Antibody Fv design against a Sinorhizobium NUDIX hydrolase domain-containing protein

A phenylalanine on a target helix sat at the centre of this site, with charged residues beside it and loops bearing a tryptophan and leucines nearby. The target was a NUDIX hydrolase domain-containing protein from Sinorhizobium, possibly a single domain of it. All structures and effects here came from a prediction model and may not match real binding.

Target sequence: MSPDAQKVLIYATWRGSLLVFDEPDFPEIELQVPGGTIEPGESPEGAARREFFEETGLTLPDTATQFATRDFRYGKGDREICHRRHYFHVALEGEQRQT

Starting Fv: VH: DVQLQESGPSLVKPSQTLSLTCSVTGDSVSKHTWSWIRKFPGNRLEYMGYVSPPGITYYNPSLKSRISITRDTSKNQYYLDLNSVTTEDTATYYCANQPFGYWGQGTLVTVSA VL: DIVLTQSPATLSVTPGNSVSLSCRASQSIDTLLHWYQQKSHESPRLLIKYASKRESGIPSRFSGSGSGTDFTLSINSVETEDFGMYFCQQVYQYPITFGGGTKLEIK

Co-folded model of the target and the binder:
Amino acid sequence: MSPDAQKVLIYATWRGSLLVFDEPDFPEIELQVPGGTIEPGESPEGAARREFFEETGLTLPDTATQFATRDFRYGKGDREICHRRHYFHVALEGEQRQT
Amino acid sequence: DVQLQESGPSLVKPSQTLSLTCSVTGDSVSKHTWSWIRKFPGNRLEYMGYVSPPGITYYNPSLKSRISITRDTSKNQYYLDLNSVTTEDTATYYCANQPFGYWGQGTLVTVSA
Amino acid sequence: DIVLTQSPATLSVTPGNSVSLSCRASQSIDTLLHWYQQKSHESPRLLIKYASKRESGIPSRFSGSGSGTDFTLSINSVETEDFGMYFCQQVYQYPITFGGGTKLEIK
Repeated sequence: MSPDAQKVLIYATWRGSLLVFDEPDFPEIELQVPGGTIEPGESPEGAARREFFEETGLTLPDTATQFATRDFRYGKGDREICHRRHYFHVALEGEQRQT
Repeated sequence: DVQLQESGPSLVKPSQTLSLTCSVTGDSVSKHTWSWIRKFPGNRLEYMGYVSPPGITYYNPSLKSRISITRDTSKNQYYLDLNSVTTEDTATYYCANQPFGYWGQGTLVTVSA
Repeated sequence: DIVLTQSPATLSVTPGNSVSLSCRASQSIDTLLHWYQQKSHESPRLLIKYASKRESGIPSRFSGSGSGTDFTLSINSVETEDFGMYFCQQVYQYPITFGGGTKLEIK
């Protein structure tokens, strides 16, 4: 079964903390990890690099690994919507911090 | 609306430290990744480095240990320090966000005795 | 470092004609390439991000294509305000690098 959309989510950690962001146009929405929709002709890895750069301003290190793929299904009207989620993890250890 | 503005000296003597300020308005310096880029005479652009939340930095290896990028969230500014400059550091210096949608106007820094 | 080679170095064109500018990467960078315009005494202006996504406010006569190592910026029906320098930039890995530029000038 082909999904209706494919998404990437990137769980980037630094010193045990998870990198998150808010939605500036919708401040009531909870903090989220970097991610987004895979575009036509784009690999999950390519989408992860693009979304991570767009949302964090950082390139995704080569040590990043996809650790899961999971289909999420929900109803909308009389249709079933399927989103395929690709989950990536990277530890940002070794980056230099400043105050 | 986000705006970036560089400030600092236009003339620096060799062996001194080049220090520049980028003032950011319309967004918080603490929430995004901010970078310095320079353009040499002859139109060659060089990415110098960034500072990002939560204070992670990156410096182009071409600048070795001469570069420092810092920020002051209370003033909503971030800074470039480039030590031990030579005439080869003469360039127009730009501050910019990453992913590069907003750039400052640029400031020419001449390194000359 | 990823080297971006732009060609031609200079492109002379009569307004109203269409042109294509090339950027070639020394290794695959997927679609992680941006295009900029820079006019004299101005800061770079982001035109195209991620190879093909036009930035908000950029005229539709600008378009980008390519992936992997070969990328093209196309300007359909060049206007007099389009003359200046054009740079490509990879955002695939650090250090971020730029091409050497293509100068677009009036023929």

Numbering runs sequentially along each chain. At the start, heavy-chain P99 and F100 and light-chain Y50, V91 and I96 surrounded that phenylalanine, target F53. Each trial was made on the best design so far, called the working design, and compared with it.

The first trial combined heavy-chain I56F with light-chain L32E. The isoleucine had rested on target W14, and the leucine on target R49 and R50. The result was predicted to bind more loosely than the working design and was dropped. It could not be docked reliably, so neither edit could be singled out.

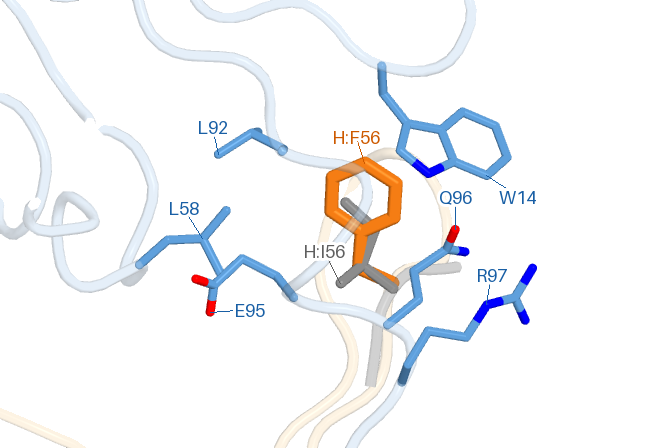
Heavy-chain I56F near target W14, L58 and L92, with the old side chain gray, the new one orange and target residues blue. Throughout, dashed lines are the polar contacts of just the one model drawn; the text goes by what most predictions agree on, which may be fewer bonds.

Heavy-chain K31H replaced a CDR-H1 lysine that had no consistent contact with the target. The predicted outcome was a loss of affinity, and the lysine stayed. The binding position became uncertain, which the contacts did not explain.

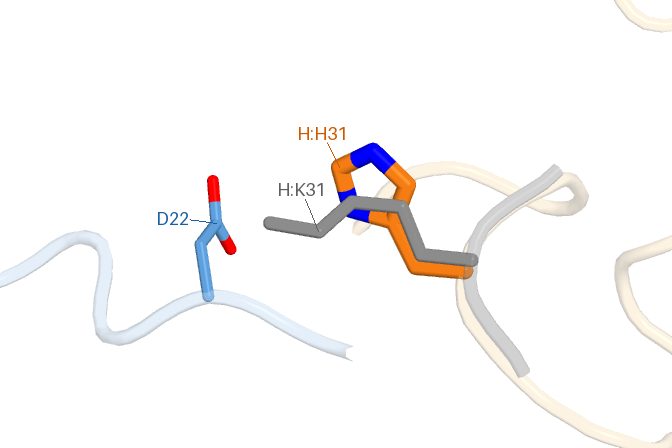
Heavy-chain K31H near target D22.

Next came heavy-chain T57Y and light-chain Q93R. The threonine had hydrogen-bonded to the backbone of target Q96, and the glutamine had grazed target T59. Swapping both in gave a stronger predicted binder, which became the working design. The tyrosine lay against target R97 and bonded to its backbone. The arginine formed a salt bridge with target D62, though it also approached the like-charged target R49. Either edit could have supplied the gain.

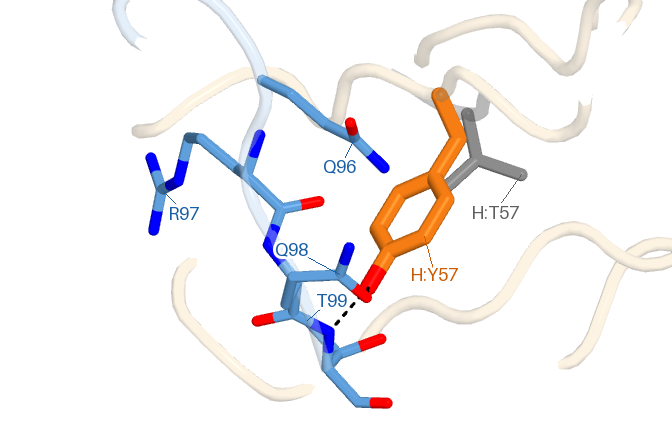
Heavy-chain T57Y near target Q96 and R97.

Heavy-chain P53F changed a CDR-H2 proline with no lasting target contact. As a result, predicted affinity increased, and the edit was kept. The new ring only brushed target F21, while heavy-chain P54 traded its packing against target W14 for a backbone hydrogen bond. Removing a rigid proline may have let the loop settle differently.

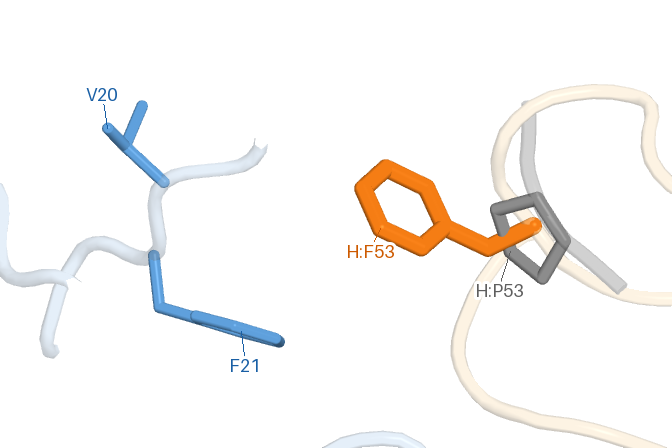
Heavy-chain P53F near target V20 and F21.

Heavy-chain Y57T reverted the tyrosine, which by now lay along target E95 and Q96 and made a backbone hydrogen bond with the former. The variant was predicted to bind about as tightly as the working design, which stood. The threonine hardly reached target R97, so the tyrosine's contacts seemed dispensable, suggesting that light-chain Q93R had driven their joint gain.

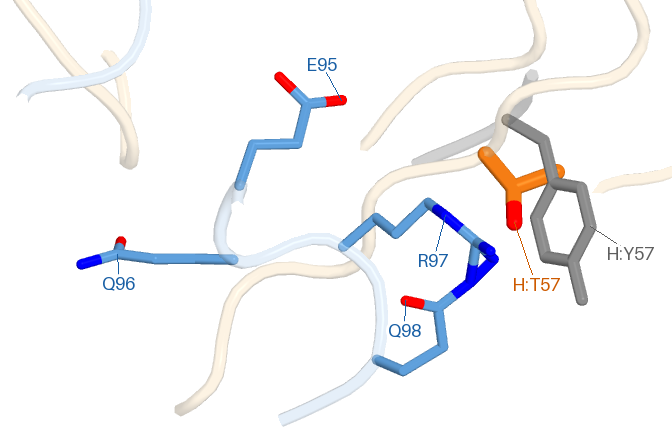
Heavy-chain Y57T near target E95, Q96 and R97.

Heavy-chain K31R revisited the lysine that lacked a regular partner. The prediction was essentially no change in affinity, and the edit was not adopted. The arginine skimmed target D22 and P24. Since histidine had fared worse, a long, positive side chain may suit this position, though no firm contact showed why.

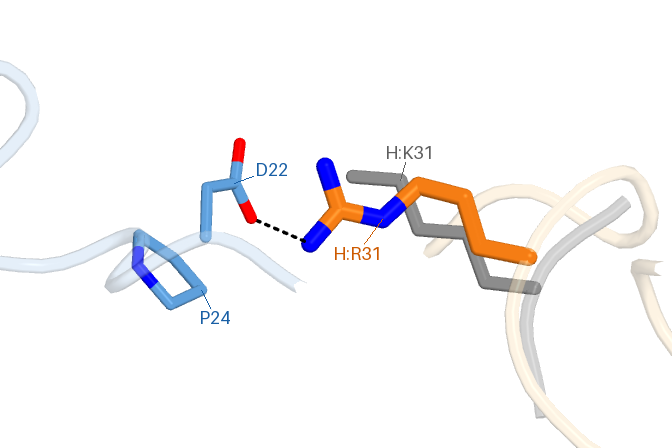
Heavy-chain K31R near target D22 and P24.

Light-chain Y92W and R93N altered the CDR-L3 tyrosine resting on target R49 and the arginine paired with target D62. With both swapped in, the binder came out weaker in the model and was set aside. The tryptophan spread across target E45 and R49, but the asparagine offered target D62 only a hydrogen bond. Light-chain Y50 also lost its bond to the backbone of target E54. Giving up the salt bridge was a plausible cause, though it was not tested alone.

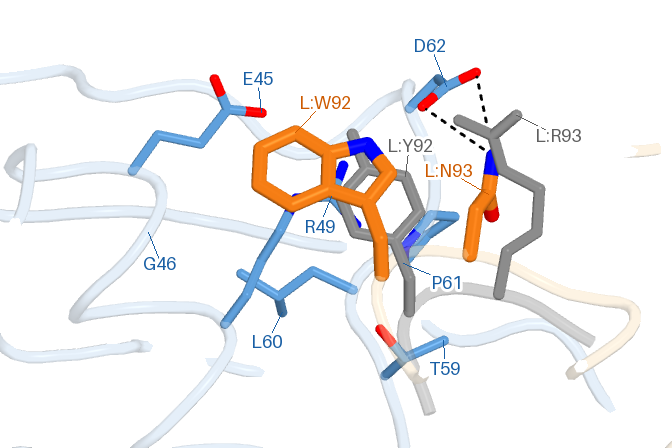
Light-chain Y92W and R93N near target E45, R49 and D62.

Heavy-chain Y50W was paired with light-chain L32I. The tyrosine had leaned on target L58, and the leucine on target R49 and R50. Predicted affinity fell sharply, and both edits were discarded. No dependable complex emerged, leaving it open whether the larger ring, the differently branched side chain or both were responsible.

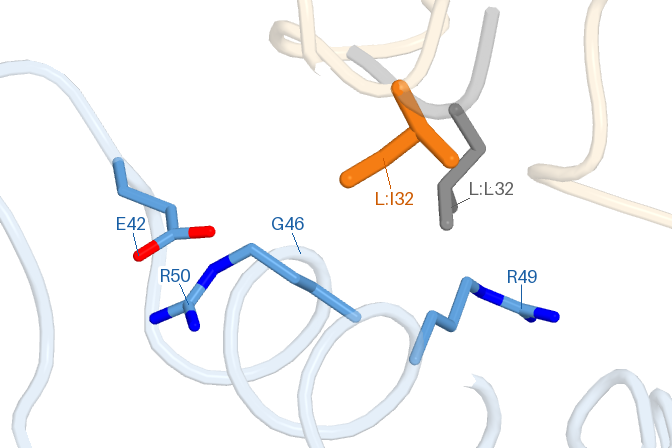
Light-chain L32I near target R49 and R50.

Heavy-chain I56M replaced the isoleucine, which then touched target W14 and L92. The variant was a tighter predicted binder and became the working design. Methionine kept those contacts and added target L58 and G94. Its flexible, unbranched chain probably followed this hydrophobic patch better than isoleucine, or than the rigid phenylalanine tried earlier in a pair.

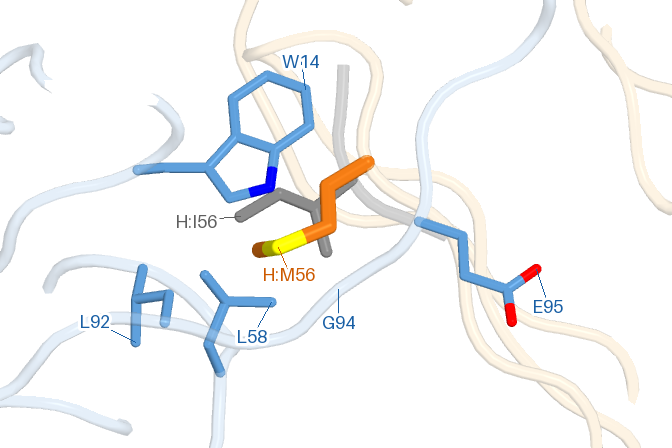
Heavy-chain I56M near target W14, L58, L92 and G94.

Heavy-chain P99A changed the CDR-H3 proline lying against target F53. A loss of affinity was predicted, so the proline remained. Alanine held no stable contact, and although heavy-chain Q98 gained some, light-chain K49 and Y50 lost their bonds to the side chain of target E54. The proline probably both covered the target's ring and kept the neighbouring interface aligned.

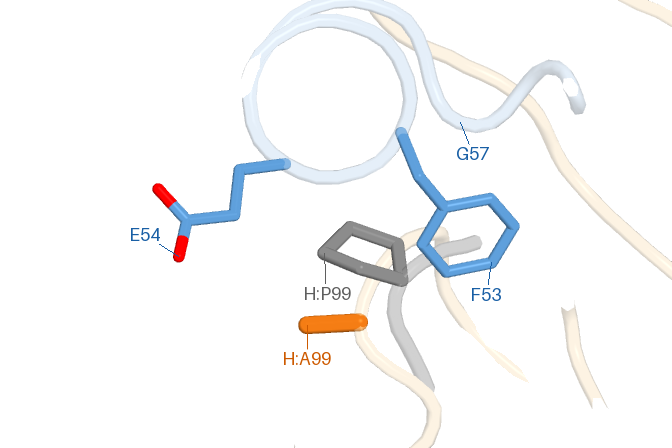
Heavy-chain P99A near target F53 and E54.

Light-chain D30E and Y94D were tried together. The aspartate had just reached target G46, while the tyrosine had lain on target T59 and bonded to its backbone. The swap produced a stronger predicted binder and was carried forward. The glutamate hydrogen-bonded to target S43 and the backbone of target G46, despite the nearby negative charge of target E45. The new aspartate bonded to the side chain of target T59. Better-placed hydrogen bonds may explain the gain, but neither edit was isolated.

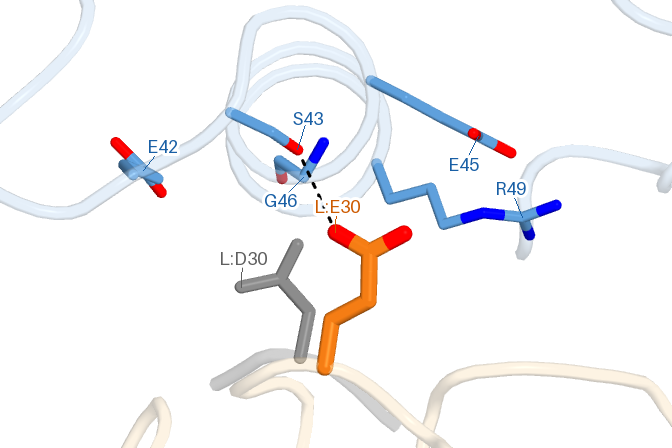
Light-chain D30E near target S43, E45 and G46.

Heavy-chain P54Y and Y59H replaced a proline against target W14 and a tyrosine hydrogen-bonded to target R97. Predicted affinity held roughly level, and the working design stayed. The new tyrosine still met target W14, while the histidine kept only a faint contact with target R97. Both edits may have mattered little, or they may have offset each other.

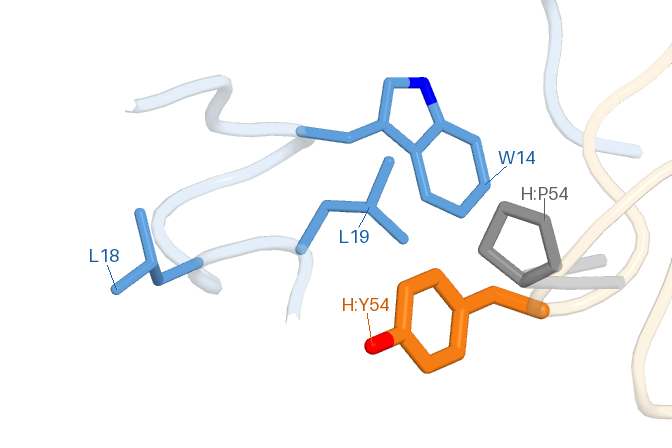
Heavy-chain P54Y near target W14 and L19.

Heavy-chain Y57T was tried again, with the tyrosine now bonded to target E95 and stretched along target E95 to R97. The variant was expected to bind about as tightly as the working design and was not taken up. Threonine preserved the backbone pairing with target E95, while contacts around target R97 rearranged. This loop apparently accommodated either side chain.

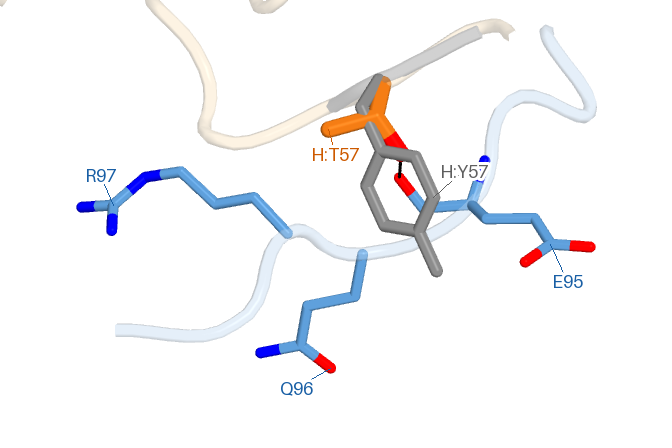
Heavy-chain Y57T near target E95, Q96 and R97.

Light-chain L32Y enlarged the leucine lying against target R49 and R50. The model predicted a loss of affinity, and leucine was retained. The tyrosine kept those contacts and bonded to the backbone of target G46. However, light-chain E30 lost its bond to target S43, and light-chain Y50 lost contact with target F53 and the backbone of target E54. The ring probably displaced its neighbours.

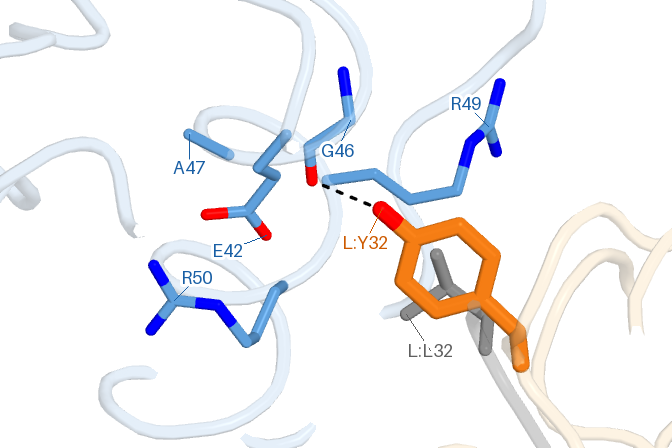
Light-chain L32Y near target G46, R49 and R50.

Heavy-chain Y50W was combined with light-chain Y92L. The tyrosines had contacted target L58 and R49 respectively, the latter also through a backbone hydrogen bond. Swapping them gave a weaker predicted binder, which was dropped. Tryptophan still reached target L58, but leucine only grazed target R49 and T59, and heavy-chain Y57 and Y59 lost bonds to target E95 and R97. Either edit could have been responsible.

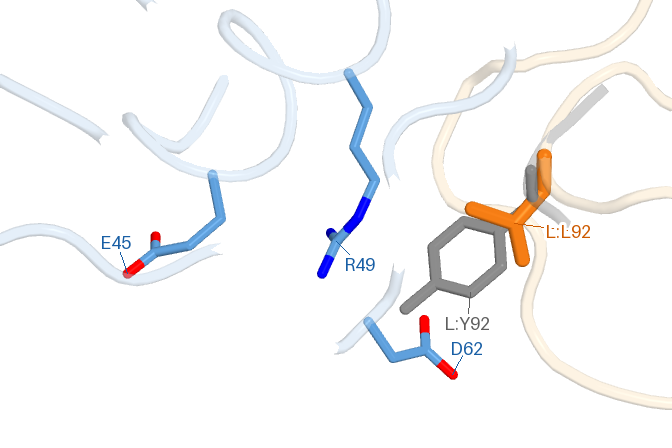
Light-chain Y92L near target R49 and D62.

The best design overall carried heavy-chain P53F, I56M and T57Y with light-chain D30E, Q93R and Y94D. It was predicted to bind far better than the start, with a confidently modelled interface in which heavy-chain F53 had settled against target L19 and T56.

Final Fv: VH: DVQLQESGPSLVKPSQTLSLTCSVTGDSVSKHTWSWIRKFPGNRLEYMGYVSFPGMYYYNPSLKSRISITRDTSKNQYYLDLNSVTTEDTATYYCANQPFGYWGQGTLVTVSA VL: DIVLTQSPATLSVTPGNSVSLSCRASQSIETLLHWYQQKSHESPRLLIKYASKRESGIPSRFSGSGSGTDFTLSINSVETEDFGMYFCQQVYRDPITFGGGTKLEIK

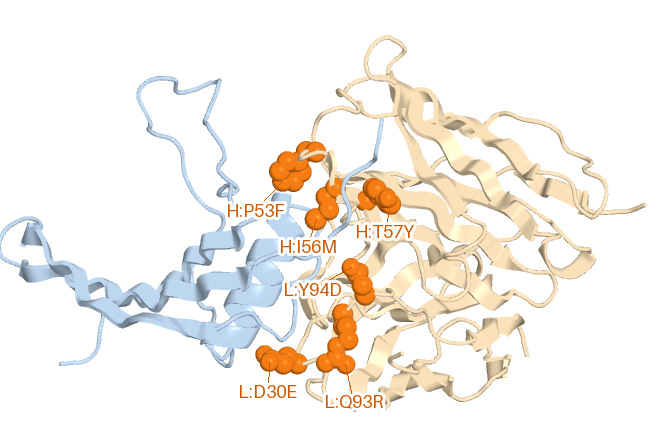
The final complex, with the target pale blue, the binder pale orange and side chains that differ from the start as orange spheres.

The predictions favored hydrophobic cover for target F53 from heavy-chain P99 and F100 and light-chain Y50 and V91, with light-chain K49 and Y50 holding target E54. They favored flexible methionine at heavy-chain 56 for the patch around target W14, L58 and L92, and phenylalanine over proline at heavy-chain 53. On the polar side, they supported arginine at light-chain 93 facing target D62 and, as a pair, acidic residues at light-chain 30 and 94 for target S43 and T59. Heavy-chain 57 accepted tyrosine or threonine.

Changes to avoid were alanine at heavy-chain 99, histidine at heavy-chain 31 and tyrosine at light-chain 32, where leucine lay against target R49 and R50. Every other variant replacing that leucine, heavy-chain Y50 or light-chain Y92 was also predicted to bind more weakly, although those edits were only tested in pairs.